Minibinder variants against an LprI-like protein from Novosphingobium

A leucine set among arginines and aspartates marks a helical face of the target, the lysozyme inhibitor LprI-like N-terminal domain-containing protein from Novosphingobium.

Target sequence: MERADKTETEPRRCLDGASNGSTAGQVGCEVAARDAYDKRMGAAYRALLHALPNDAAGKLREAQRAWLRFRDAHIQASNALFATRQGTMYVPMQAADHTAIVRQRAIELEAQLRIFRIDE

The 94-residue starting binder: MSIQEIKKKEILKAAKDKKKVLKENGYPTGGPSYLVYLLKNFDNKEAKKLLKKYSKYFGPEENGYNPPKEFYDDDEKLHKIFIEFIEEVEKILK

Co-folded model of the target and the binder:
Amino acid sequence: MERADKTETEPRRCLDGASNGSTAGQVGCEVAARDAYDKRMGAAYRALLHALPNDAAGKLREAQRAWLRFRDAHIQASNALFATRQGTMYVPMQAADHTAIVRQRAIELEAQLRIFRIDE
Amino acid sequence: MSIQEIKKKEILKAAKDKKKVLKENGYPTGGPSYLVYLLKNFDNKEAKKLLKKYSKYFGPEENGYNPPKEFYDDDEKLHKIFIEFIEEVEKILK
């Protein structure tokens, strides 16, 4: 049985590649991973909307809009925090921090979807 | 193939993939961060003009400031703008 979650392992493979040793290449790896988690988040969100009655789906939509506002506020705070640091090693760490927010939301929605599909 | 041709192919693939996500999954999802990253690293005058034209619709990971507040409450408007942006990218690189 191979790995269960390519989205969790692909960033490590990207970062381990010789062509991605530069700071710019490492940032590219993190942004690509972020895009992959964004796709997972959207798929779980859509599946939940289809599984829920209209009033519950409306509440989920409002929660997702609030999460988008949180994501952007977190990124602003993260950017300000990393601006206090010196050194190139922080640049890919900052990108990874941005990716982690999207990753966590995707996992939360996927867990909710699994719960609502018990016995379906 | 040339470095520039490799970059063009990667940009077009990212554009196609994100457009498919937006059409299939709907909004709210994140903006076209990877496509924007690729375009910022593509030394091309038309790509720079498109980035500037659409920058106010991107979030802080792309442009350093939040989009206008009304876009957080209007999924369909921002979704339409992102698809429009992607299609203009495809047009200048085909």

Each variant mutates the baseline, the best binder so far, and is compared with it. All structures and outcomes here come from computation, not experiment.

1. What happens on mutating proline 60 to lysine, in a binder loop that rests against target Asp72, Ile75 and Gln76? Result: Computed binding goes down, and proline stays. The variant cannot be placed reliably, perhaps because a flexible lysine lacks the ring that fits this patch and stiffens the loop.

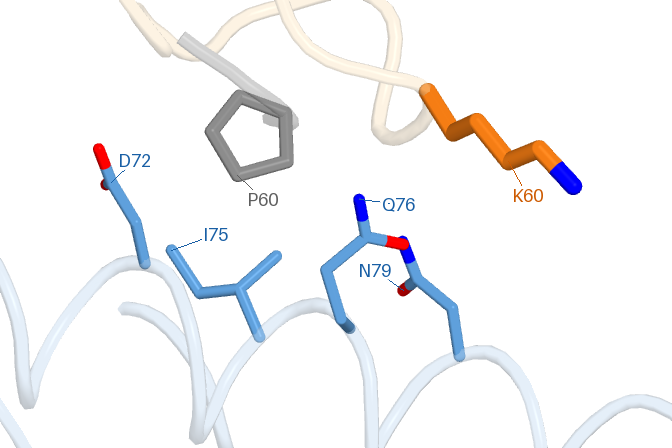
Proline 60 (gray) to lysine (orange), overlaid on the baseline pose, with target Asp72, Ile75, Gln76 and Asn79 in blue. In every panel, a dashed line is a polar contact in that particular model; the text follows the consensus of the predictions, so the two can differ.

2. What about threonine 29 to serine, at a loop position that grazes target Asp38, Met41, Gly42 and Leu68? Result: A predicted gain makes this the baseline. Serine brushes only Leu68. In the binder's first helix, Asp17 forms a salt bridge with target Lys39, while Lys13 nears that like charge and Val21, Glu24 and Asn25 lose some contacts. Removing a methyl group may let the region settle differently.

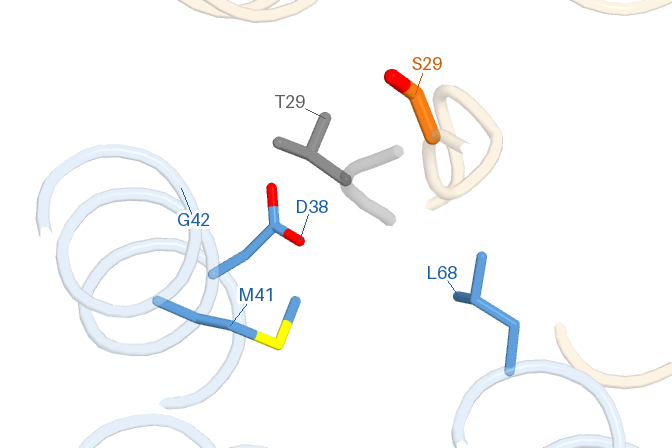
Threonine 29 to serine, beside target Asp38, Met41, Gly42 and Leu68.

3. Binder Glu61 forms a salt bridge with target Arg34 and lies against Ile75. How does glutamate 61 to glutamine fare? Result: It comes out far behind in the prediction and is dropped. Glutamine still touches both residues and hydrogen-bonds to Arg34, while the first helix regains its earlier contacts. A neutral amide is probably a poor substitute for a negative charge beside this arginine.

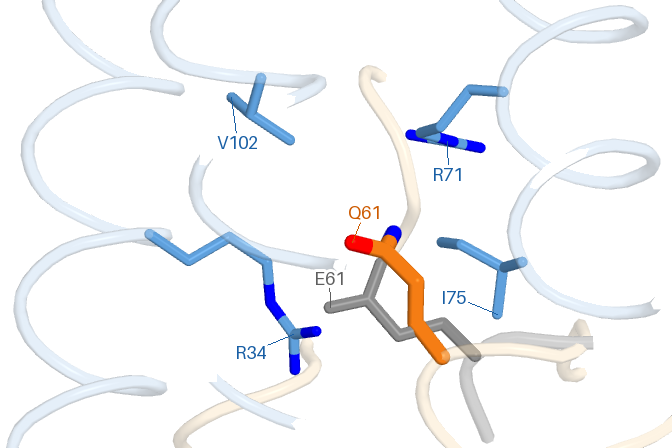
Glutamate 61 to glutamine, with target Arg34, Arg71, Ile75 and Val102.

4. What if asparagine 25 to histidine is paired with proline 60 to isoleucine? The asparagine, in the first helix, hydrogen-bonds to the backbone of target Gly42 and touches Tyr45 and Arg46; the proline covers the target's Ile75 patch. Result: The predicted loss is large, and neither is kept. No dependable pose emerges. Losing proline may again matter, but the two effects cannot be separated.

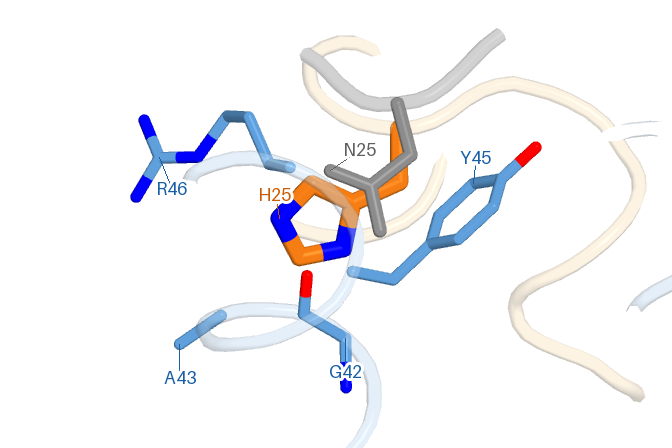
Asparagine 25 to histidine, near target Gly42, Ala43, Tyr45 and Arg46.

5. What follows from glycine 30 to tyrosine together with glycine 64 to proline? Both lie in loops, the first skimming target Leu68, the second Gln76 and Asn79. Result: Computed binding falls sharply, so both glycines remain. The binder's placement becomes uncertain. Tyrosine could crowd the interface, or proline could forbid a backbone shape that glycine allows.

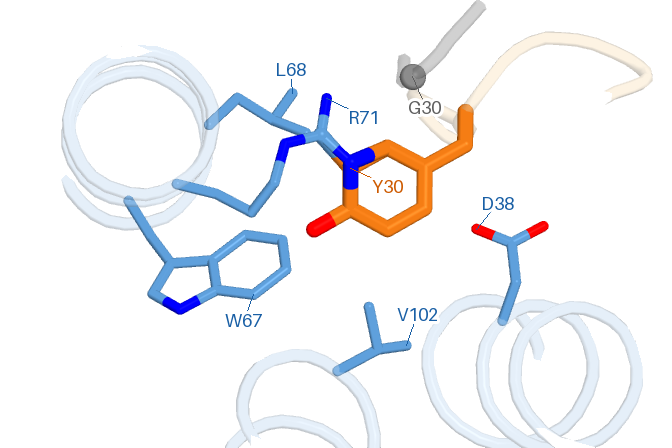
Glycine 30 to tyrosine, among target Asp38, Trp67, Leu68 and Arg71.

6. In the binder's first helix, Glu24 lies along target Arg46 and pairs with its charge. What does glutamate 24 to tyrosine do? Result: It is predicted to be very harmful and is set aside. There is no trustworthy pose, but trading a salt bridge for a bulky neutral ring is a plausible cause.

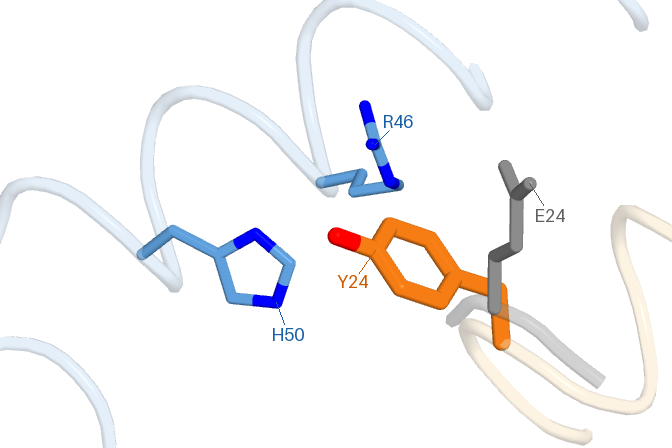
Glutamate 24 to tyrosine, overlaid on the baseline pose by target Arg46 and His50.

7. How does tyrosine 72 to phenylalanine compare? From the binder's fourth helix, the tyrosine hydrogen-bonds to target Asp72 and meets Arg69 through packing and a backbone hydrogen bond. Result: The variant falls far behind in the prediction, and tyrosine stays. Its contacts cannot be assigned with confidence. Since only the hydroxyl is removed, the bond to target Asp72 is probably important.

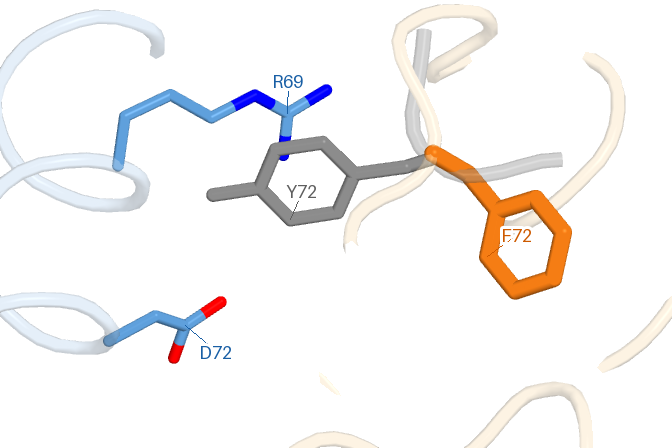
Tyrosine 72 to phenylalanine, facing target Arg69 and Asp72.

8. And asparagine 66 to histidine, at a loop position in faint contact with target Asp72 and Gln76? Result: A large predicted loss leaves the baseline as it is. The pose is unresolved, and such light contacts do not explain the loss; asparagine may help shape the loop.

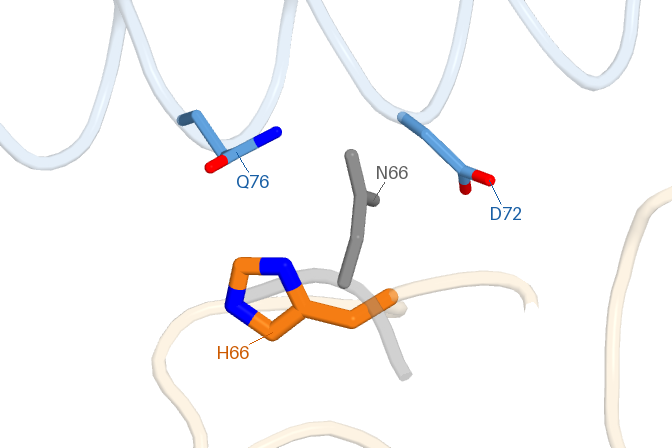
Asparagine 66 to histidine, overlaid on the baseline pose near target Asp72 and Gln76.

9. Binder Leu78, in the fifth helix, has no consistent contact with the target. What comes of leucine 78 to arginine? Result: Computed binding goes up, and the mutation joins the baseline. Arginine lies against target Leu68 and the pose shifts: binder Val21 and Asn25 now meet target Lys39 in place of Lys13 and Asp17. Arginine's long chain may cover the leucine while its charge stays in water, though the shift could also contribute.

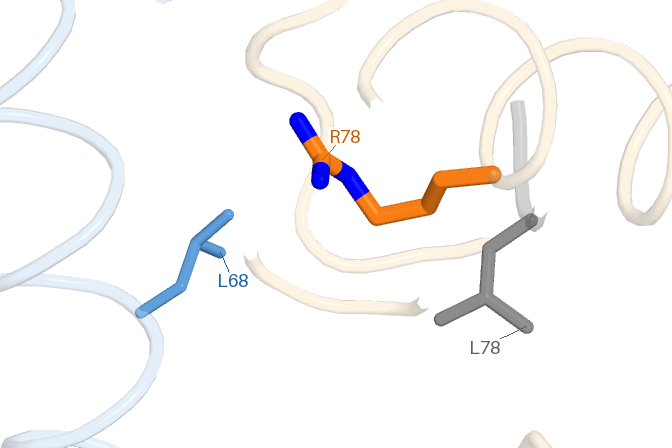
Leucine 78 to arginine, with target Leu68.

10. What about tyrosine 34 to methionine, in the binder's second helix? The tyrosine covers target Val31, Ala32 and Asp35, with a backbone hydrogen bond to the last. Result: It is predicted to be harmless but no improvement, so tyrosine remains. Methionine keeps the backbone bond and the Val31 and Ala32 contacts, and binder Ser33 gains a hydrogen bond to target Arg34. A flexible nonpolar chain apparently serves this patch about equally well.

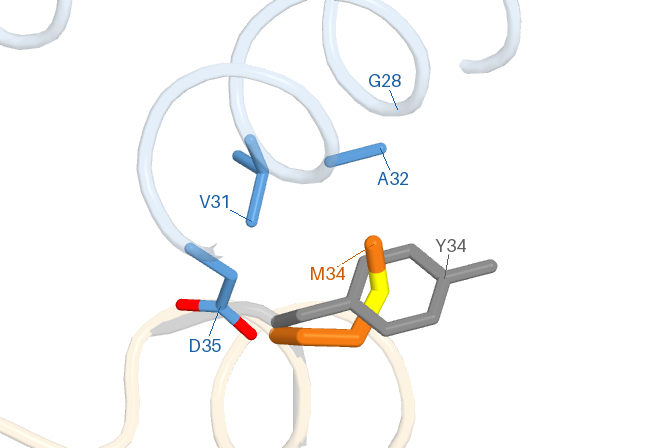
Tyrosine 34 to methionine, over target Gly28, Val31, Ala32 and Asp35.

11. How do valine 21 to lysine and glutamate 61 to proline fare together? The first-helix valine touches target Lys39; the glutamate pairs with target Arg34 and hydrogen-bonds to His98. Result: Computed binding drops steeply, and both are discarded. The new lysine forms a salt bridge with target Asp35, but proline makes no lasting contact, and binder Asn25, Gly30 and Tyr34 lose interactions. The earlier glutamine variant suggests that the missing negative charge contributes.

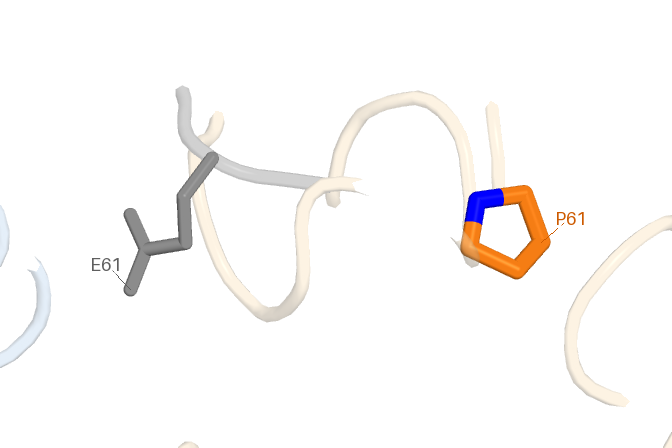
Glutamate 61 to proline, with the old binder overlaid on the new pose and no target residue near enough to draw.

12. What is the effect of asparagine 41 to serine, where the second helix just reaches target Ala24? Result: It comes out behind in the prediction and is not kept. The shorter serine loses that touch, though so marginal a contact explains little.

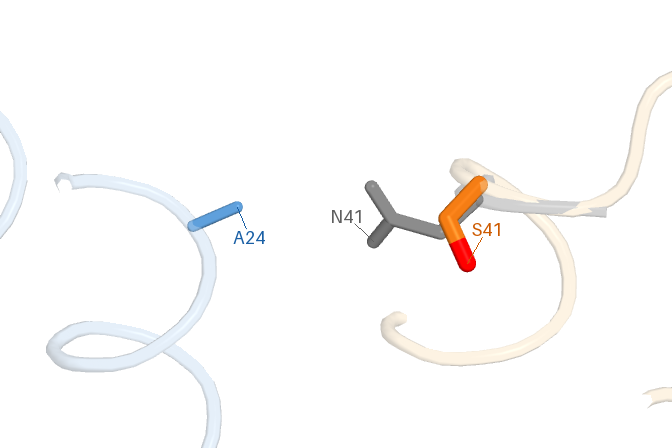
Asparagine 41 to serine, with target Ala24.

13. Back at target Val31, Ala32 and Asp35, what does the binder mutation tyrosine 34 to phenylalanine do? Result: It brings a large predicted loss, and tyrosine is retained. Phenylalanine makes the same contacts, so they offer no explanation. Nor does a simple need for the hydroxyl, since methionine also lacks one.

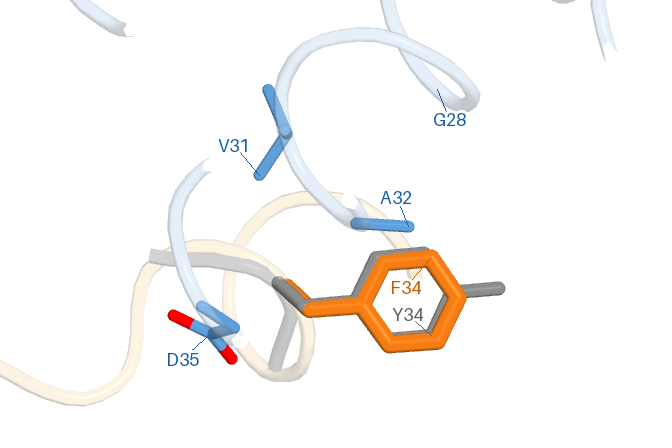
Tyrosine 34 to phenylalanine, over target Gly28, Val31, Ala32 and Asp35.

14. Binder Lys18 forms a salt bridge from the first helix to target Asp38. What about lysine 18 to tyrosine? Result: The mutation is predicted to be harmful, so lysine stays. Tyrosine only brushes Asp38, which likely prefers a positive partner.

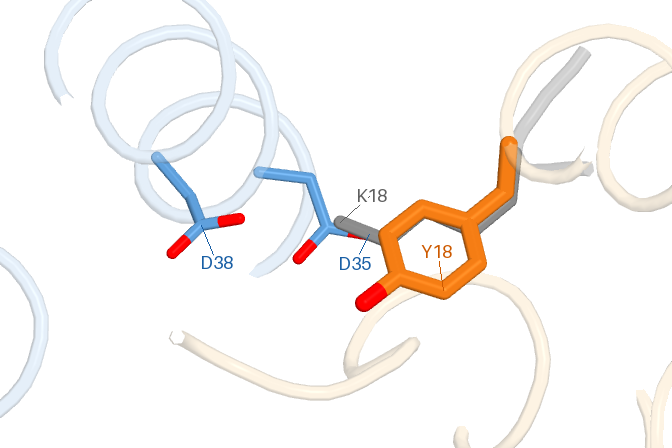
Lysine 18 to tyrosine, beside target Asp35 and Asp38.

15. What happens with leucine 35 to phenylalanine plus aspartate 75 to leucine? The second-helix leucine grazes target Asp35, and the fifth-helix aspartate pairs with target Arg65. Result: The pair lands far behind in the prediction and is dropped. Neither new residue holds a target contact. Binder Gly30, Tyr34 and Glu61 lose hydrogen bonds, although Gly64 gains one. The broken salt bridge may contribute, but neither mutation is tested alone.

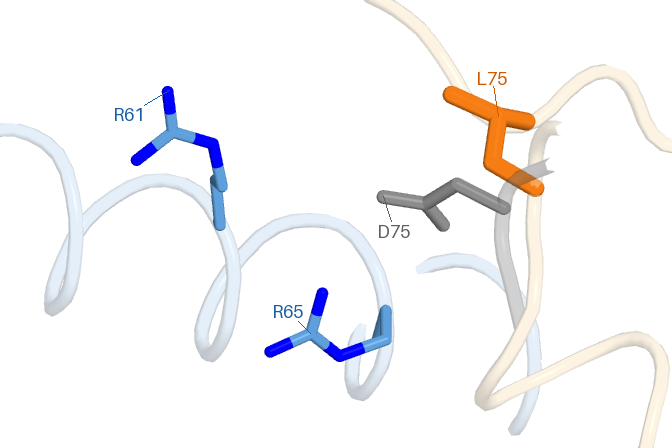
Aspartate 75 to leucine, near target Arg61 and Arg65.

16. What do the loop mutations glutamate 62 to tyrosine and tyrosine 65 to lysine do together? The glutamate has no regular target partner, while the original tyrosine touches and hydrogen-bonds to target Asp72. Result: The variant comes out ahead in the prediction and becomes the baseline. Binder Tyr62 makes no steady contact and Lys65 only skims target Gln76, but binder Asn66 and the Gly64 backbone now hydrogen-bond to that glutamine. Binder Glu61 loses its bond to target His98. The loop may seat better, though neither mutation can be credited alone.

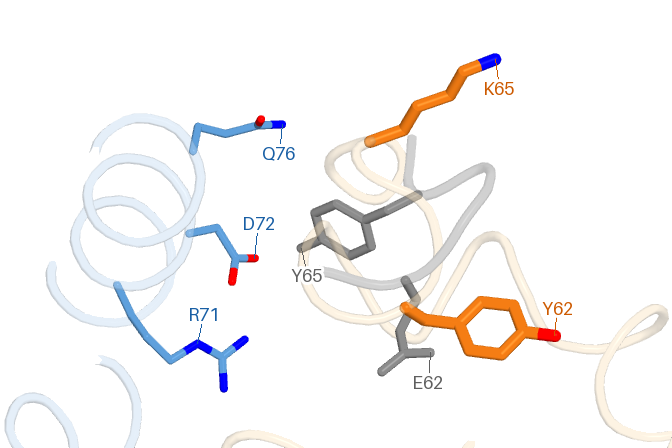
Tyrosine 65 to lysine and glutamate 62 to tyrosine, with target Arg71, Asp72 and Gln76.

The best design overall carries Ser29, Tyr62, Lys65 and Arg78. It is far ahead of the start in the prediction, with a confidently modelled interface.

Its sequence: MSIQEIKKKEILKAAKDKKKVLKENGYPSGGPSYLVYLLKNFDNKEAKKLLKKYSKYFGPEYNGKNPPKEFYDDDEKRHKIFIEFIEEVEKILK

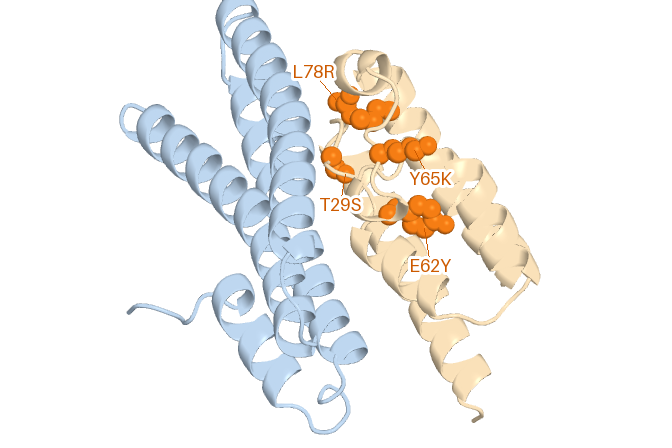
The whole final complex, with the target pale blue, the binder pale orange and side chains that differ from the start as orange spheres.

What does this target want from a binder? The predictions favor complementary charges: acidic Glu61 facing target Arg34, and basic Lys18 facing target Asp35 and Asp38. They also favor keeping Glu24 by target Arg46. Binder Asp73 and Asp75 pair with target Arg69 and Arg65, though neither is tested alone.

For packing, they favor Tyr72 with its hydroxyl toward target Asp72, a long arginine at binder position 78 against target Leu68, and tyrosine or methionine at position 34 over target Val31 and Ala32. In the binder's loops they favor a small Ser29, a rigid Pro60 against target Ile75, and Asn66 beside target Gln76.

They disfavor neutralizing the binder's charged partners, phenylalanine at its positions 34 or 72, and serine at 41. On the weaker evidence of a paired mutation, they also favor leaving binder Gly30 and Gly64 as glycines.